Engineer: The target is an acylphosphatase from Chloroflexota.

Target sequence: MPPEKQRQIVAFAKGRVQGVGYRAFCADEATLLGVTGYAKNLPDGRVEVVAEGDESSLRQFVERLREGPRWSRVEDVIYRWEEPAGVFAGFEVVI

Starting minibinder: MMTIRERFERYRELFRRAAREGRITESYVEIVLEKIKKLDDETAREKMEKLMKRIIKLAKEGQ

Backbone model:
């Protein structure tokens, strides 16, 4: 099979996204989609989400990021495409 | 050919520029560097150059 082209997204989630299980939700969704990277709370209240995988998986992942878990209120997810760093073995929640 | 010190100083200046514009975070660089530290020397060098190229790109986009 031809190798899937790896891409990276760097996303920032804004809204009620800290203290509501958002990062764990991101990790669960990433595992289901085969996406690697991390999610980390930023001091300004946003969540930084860096994800690597094929483009189709990443587009699905962004849709999940916009939805968020039950107790969140995701006001916006802005993101950009980048070249993959190629250093992530899985998806982790970074404290 | 630039020395290691000269390369490091350019890296810090470009990082500060990109970070000020919100185009890259300290957390991203720290996390990627921690992953790079665990790699063999040859692979680490490759990934470090990718990180440096990324920072340069983002600093230029902020102009």
């Amino acid at each position: 099979m031809p190798p899937e082209k790896q891409r990276q997204i760097v996303a920032f989630a804004k809204g009620r996204v800290q203290g509501v299980g958002y990062r764990a939700f991101c990790a669960d969704e990433a595992t289901l989609l085969g996406v690697t990277g991390y999610a980390k709370n930023l001091p300004d209240g946003r969540v930084e989400v860096v994800a690597e995988g094929d483009e189709s998986s990443l587009r699905q992942f962004v849709e999940r990021l916009r939805e968020g878990p039950r107790w969140s209120r995701v006001e916006d997810v802005i993101y950009r495409w980048e070249e993959p760093a190629g250093v992530f073995a899985g998806f982790e929640v970074v404290i | 050919m630039m020395t290691i010190r000269e390369r490091f100083e350019r890296y810090r200046e470009l990082f500060r520029r990109a970070a000020r514009e919100g185009r890259i975070t300290e957390s991203y660089v720290e996390i990627v560097l921690e992953k790079i530290k665990k790699l063999d020397d040859e692979t680490a060098r490759e990934k470090m150059e990718k990180l440096m190229k990324r920072i340069i790109k983002l600093a230029k986009e902020g102009q």

Analyst: All structures and effects on binding here are computed predictions, not laboratory measurements.

Engineer: The first design is Y28M/K35R/K50V/K57R. Binder Y28 hydrogen-bonds to target Q8 and rests against Q8, Y38 and V50. Binder K35 meets target V87, F88 and E92, binder K50 bonds to the target's P84 backbone, and binder K57 has no lasting contact. What do these swaps do to binding?

Analyst: Predicted binding becomes much weaker, with no reliable pose, so the starting design remains our template. Methionine lacks tyrosine's ring and hydroxyl, a plausible cause, though the other swaps may contribute.

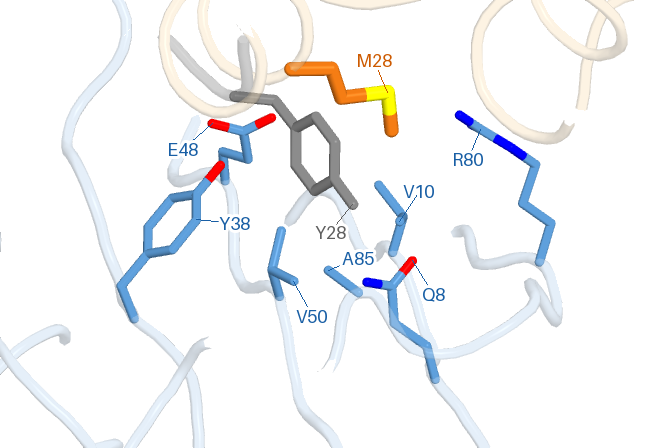
Y28M laid onto the earlier pose, with the old side chain gray, the new one orange, and target residues including Q8, Y38 and V50 blue. Throughout, dashed lines are the polar contacts of just the one model drawn; a bond that most other predictions lack is treated as absent in the text.

Engineer: In A19G/K35N/L39F/K53R, the old binder K35 lies against target V87 and F88 and forms a salt bridge with E92. Binder L39 only grazes target V87, while A19 and K53 have no regular target partner. What is the net effect?

Analyst: A predicted gain, making this the template. N35 gives up the salt bridge but keeps target V87 and F88, and F39 settles against V87. Elsewhere, binder R23 now pairs with target E82 and leans on R80 despite their like charges, while binder T25 stops packing against target E48. The larger phenylalanine may cover the target's valine better, but no swap is isolated.

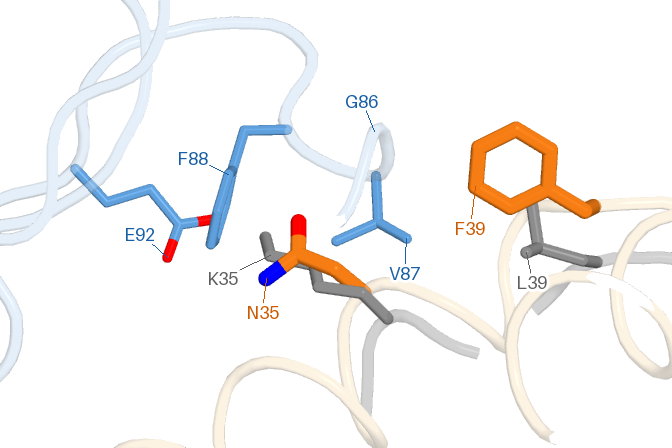
K35N and L39F beside target G86, V87, F88 and E92.

Engineer: Consider E13K/I31V. Binder E13, in helix 1, has no stable contact, and I31, in helix 2, sits against target Y38 and V94. Is this a poorer binder than the template?

Analyst: Yes, it is predicted to be poorer. V31 keeps both partners, but binder R23 loses its salt bridge to target E82. Which swap is responsible is unclear.

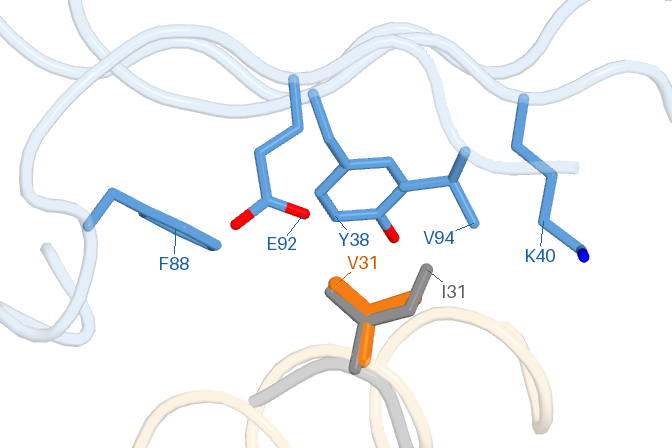
I31V among target Y38, K40, F88, E92 and V94.

Engineer: F8I/I31V again shortens the side chain facing target Y38 and V94, and changes binder F8, a helix 1 residue outside the interface. What happens to binding?

Analyst: It is expected to weaken. V31 again holds its partners, while binder Y28 stops resting on target Y38. Losing the F8 ring could alter the binder's own packing, though that is conjecture.

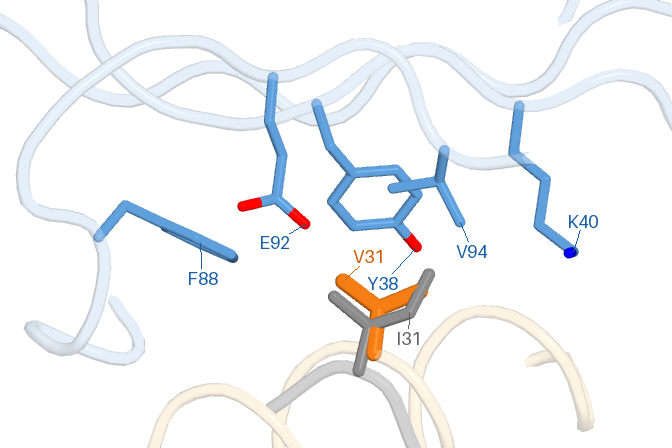
I31V with target Y38, V94 and nearby residues.

Engineer: I31V/K57R combines that same swap beside target Y38 and V94 with one at binder K57, in helix 3, which has no consistent partner. What is the net result?

Analyst: A computed gain, so both swaps enter the template. V31 keeps the same partners, and R57 forms a salt bridge with target E82 as binder R23 loses its own. Arginine's long reach and broad charged tip may suit that carboxylate. Since I31V also appears in two poorer designs, K57R is the likelier contributor, but it is never tested alone.

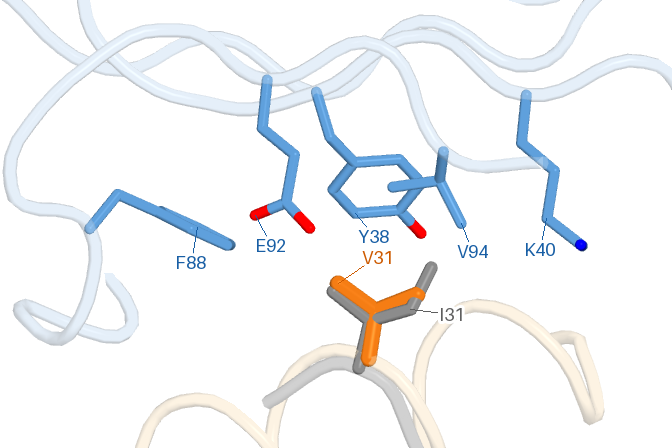
I31V facing target Y38, F88 and V94.

Engineer: Next is R23D/K47R/K50H/R54K. Binder R23 leans on target R80 and makes a backbone hydrogen bond there. In helix 3, K47 contacts target G86 and V87, K50 bonds to target P84, and R54 engages target Q8, E82 and the E83 backbone. Does this bind more poorly?

Analyst: Yes, far more poorly in the prediction. D23 keeps only the backbone bond, and R47 retains its contacts. H50 merely brushes the target's E83 to A85 loop, and K54 holds target Q8 and E82 but misses E83. Losing hydrogen bonds to that loop's backbone may outweigh any relief of charge repulsion near target R80.

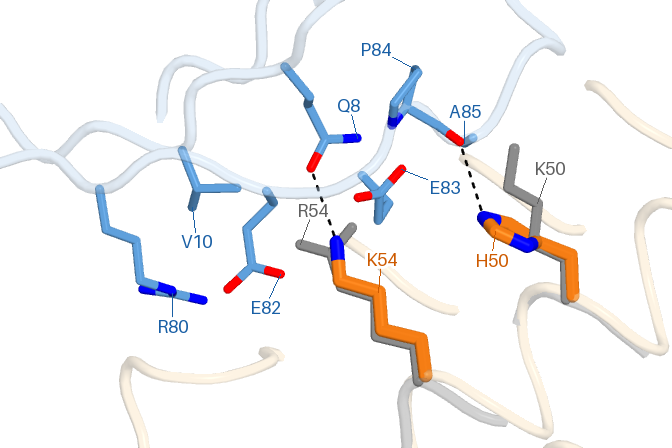
R54K and K50H near target Q8, E82, E83, P84 and A85.

Engineer: Y28D/I36W/F39L/R57K replaces the binder tyrosine touching target Q8, Y38 and V50. The old I36 skims target V87, F39 rests on it, and R57 pairs with target E82. What is the consequence for binding?

Analyst: Modelled binding becomes much weaker, and no dependable pose emerges. A short, charged aspartate seems ill suited to the nonpolar patch the tyrosine covers, although the accompanying swaps could also hurt.

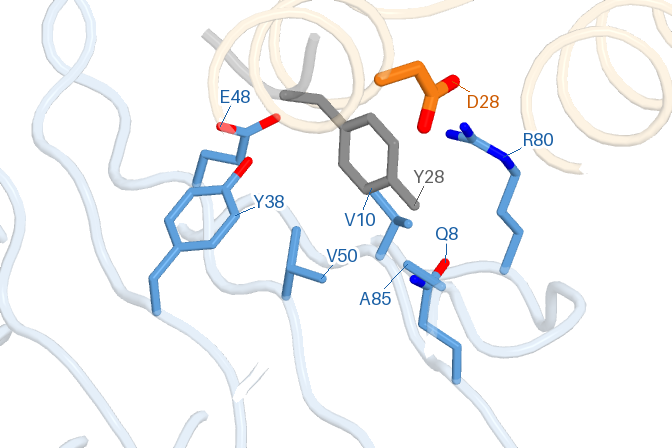
Y28D laid onto the earlier pose, near target Q8, Y38, E48 and V50.

Engineer: T3S/D41E changes binder residues near the N-terminus and in helix 3, neither in regular contact with the target. What is the overall effect?

Analyst: A predicted loss. Neither new residue engages the target, and binder R23 no longer leans on target R80. The contacts do not explain why such conservative swaps matter.

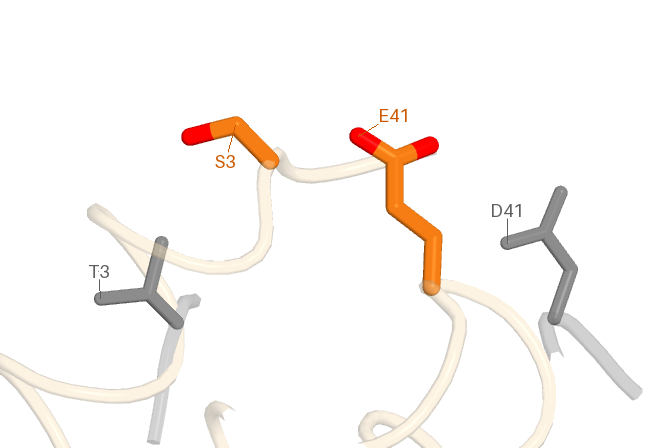
T3S and D41E, with the old binder laid onto the new pose and no target residue close enough to draw.

Engineer: In S27R/Y28A/R54E/R57K, the old binder S27 touches target K40 and hydrogen-bonds to E48. Binder Y28 covers target Y38 and V50, and binder R54 and R57 both meet target E82. Is this variant a poorer binder?

Analyst: Yes, it is predicted to be far poorer, with no trustworthy placement. Alanine removes the ring, and glutamate would put negative charge beside target E82. Either could be damaging, as could crowding from R27.

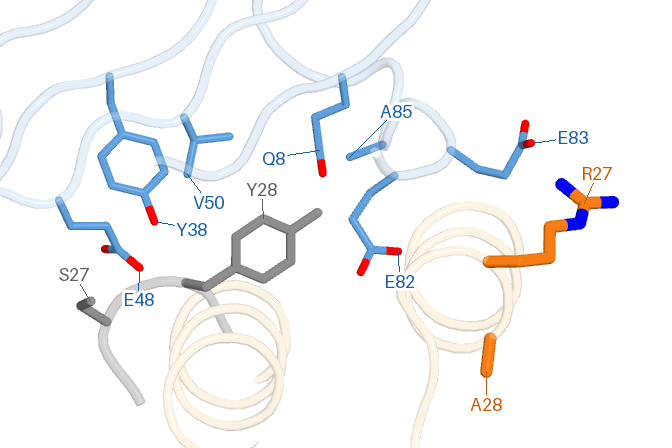
S27R and Y28A laid onto the earlier pose, near target Q8, Y38, E48 and V50.

Engineer: V31L/F39D alters the binder valine against target Y38 and V94 and the phenylalanine against target V87. How does binding respond?

Analyst: It is computed to become much weaker, and the pose is uncertain. Leucine may fit badly where the beta-branched valine and isoleucine are accommodated, and aspartate offers a hydrophobic neighbor little. The two effects cannot be separated.

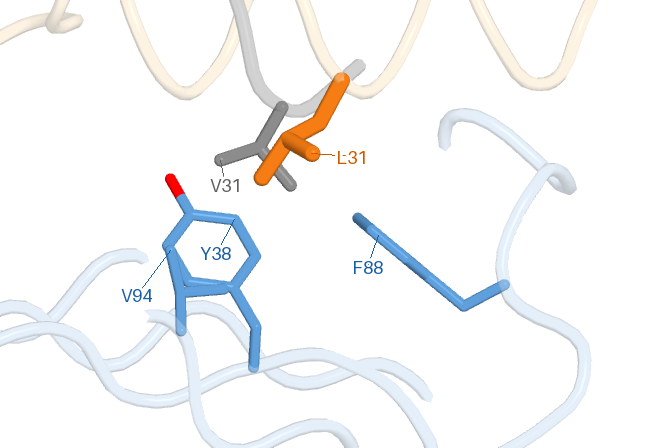
V31L beside target Y38, F88 and V94.

Engineer: Of the binder residues changed in M2L/R23Y/D41E/I55A, only R23 consistently touches the target, at R80. What is the net effect?

Analyst: A large predicted loss. Y23 lies against target R80 but lacks the backbone hydrogen bond. New contacts elsewhere, including binder I36 with target V87 and binder L51 with target A85, do not compensate. The missing bond may matter, or I55A may loosen the binder's core.

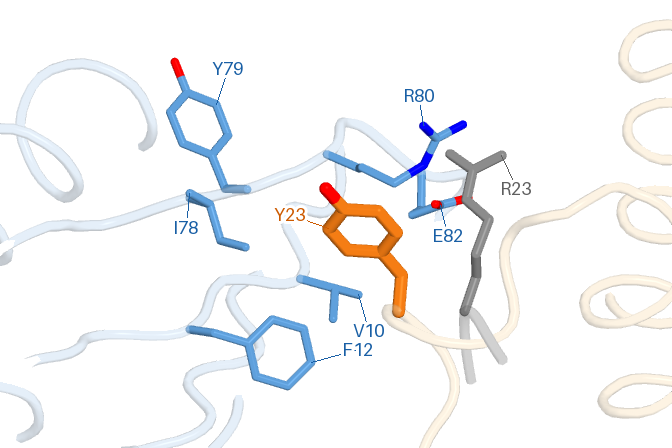
R23Y near target V10, F12, R80 and E82.

Engineer: R23D/F39W changes two binder loop residues, which rest on target R80 and V87 respectively. Is it poorer than the template?

Analyst: Yes, much poorer by prediction. D23 keeps the backbone bond but loses the packing against target R80. W39 covers target V87 and bonds to its backbone, and binder V32 and I36 also reach that valine, so added contacts need not mean improvement. Every design replacing R23 fares badly, suggesting that arginine is useful there, though it never changes alone.

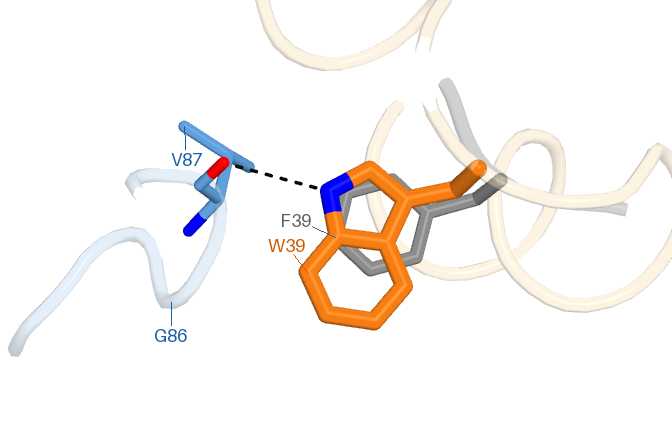
F39W beside target G86 and V87.

Engineer: I56L/K60E affects two residues late in binder helix 3, both without lasting target contacts. What does it do to binding?

Analyst: Predicted binding weakens. The new residues also stay off the target, and the contacts offer no explanation.

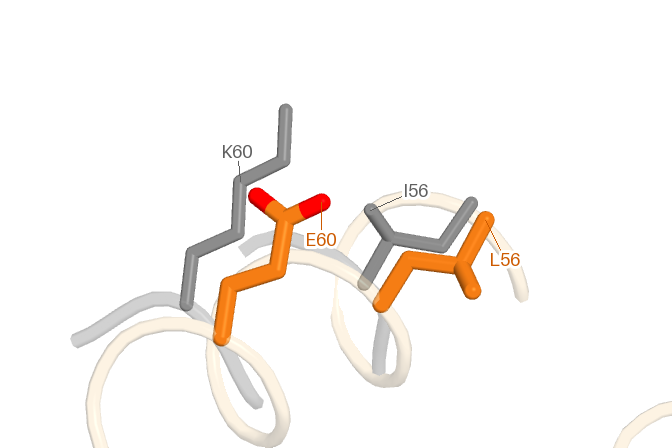
I56L and K60E, with no target residue close enough to draw.

Engineer: In I24Y/S27I/V31W/R54L, the old binder I24 grazes target R80, S27 meets target K40 and E48, V31 meets target Y38 and V94, and R54 engages target Q8, E82 and E83. How does binding come out on balance?

Analyst: With a large computed loss and no credible pose. Isoleucine and leucine cannot make the side-chain hydrogen bonds of S27 and R54, and tryptophan may be too bulky at position 31. Any of these could contribute.

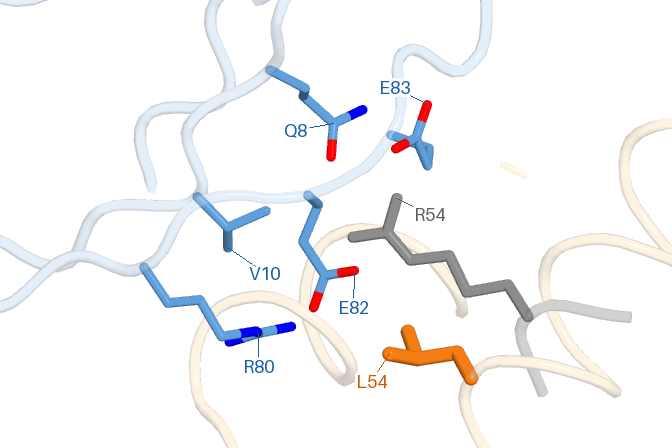
R54L laid onto the earlier pose, near target Q8, R80, E82 and E83.

Engineer: M1S/Y11N/E42K/R54Q changes three binder residues outside the interface, plus R54, which hydrogen-bonds to target Q8 and the E83 backbone. Is this a poorer binder?

Analyst: Yes, it is expected to be far poorer, and it cannot be placed reliably. Glutamine is shorter and neutral, so it may fail to span those partners. Y11N could also destabilize the binder's fold.

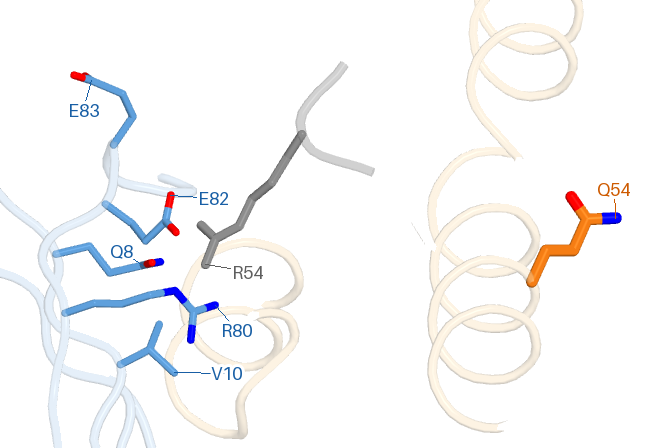
R54Q laid onto the earlier pose, near target Q8, V10, E82 and E83.

Engineer: Take I24L/Y28V/V31Y/K47Y. Binder I24 brushes target R80, binder Y28 and V31 together cover target Y38, V50 and V94, and binder K47 meets target G86 and V87. What follows for binding?

Analyst: It becomes much weaker in the prediction, with no settled pose. Exchanging the large and small side chains at 28 and 31 probably spoils the fit around target Y38, although the other swaps cloud the attribution.

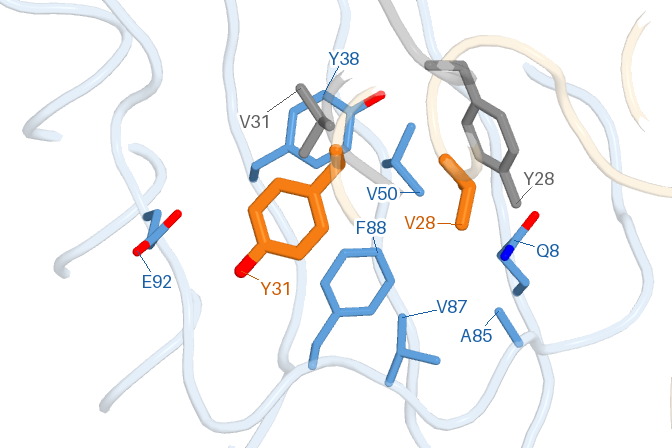
Y28V and V31Y near target Q8, Y38, V50 and F88.

Engineer: D40G/R45L changes binder D40, in the loop before helix 3, and R45, within that helix. Neither has a steady target partner. What is the net effect?

Analyst: A modelled loss. The new residues stay off the target, but binder R23 loses all contact with target R80. Gains elsewhere, including a salt bridge from binder E30 to target K40, do not make up for it. A more flexible loop might shift the helices.

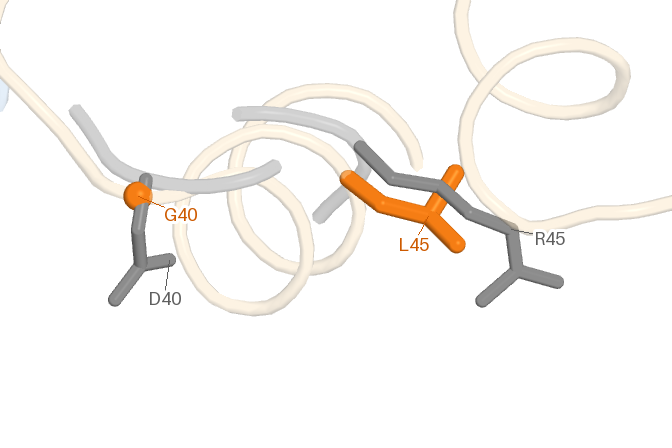
D40G and R45L, with no target residue near enough to draw.

Engineer: Which design is best overall?

Analyst: The template carrying A19G/I31V/K35N/L39F/K53R/K57R. It is predicted to bind far better than the start, with a confidently modelled interface.

Its sequence: MMTIRERFERYRELFRRAGREGRITESYVEVVLENIKKFDDETAREKMEKLMRRIIRLAKEGQ

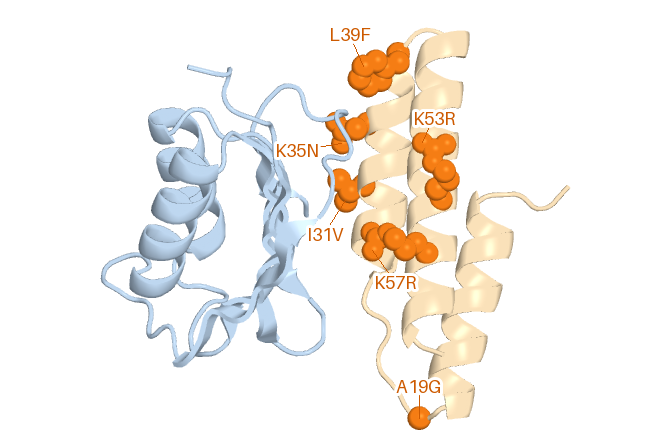
The whole final complex, with the target pale blue, the binder pale orange, and side chains that differ from the start as orange spheres.

Engineer: What does this target want from a binder?

Analyst: Against the target's strands, the predictions favor small hydroxyl-bearing residues at binder 25 and 27 to bond with target E48, tyrosine at 28 to reach target Q8 while covering Y38 and V50, and a compact beta-branched residue at 31 against target Y38 and V94. Binder N35 and F39 suit the target loop around V87.

They also favor long, positive side chains: binder R23 along target R80, binder K47 and K50 at the target's G86 and P84 backbones, binder R54 spanning target Q8 and E83, and binder R57 paired with target E82.

They disfavor removing the ring at 28, adding bulk at 31, putting an acid at 39, or replacing arginine at 23 or 54, and even swaps away from the interface can carry a cost. Because the swaps always come in groups, each of these preferences remains an inference.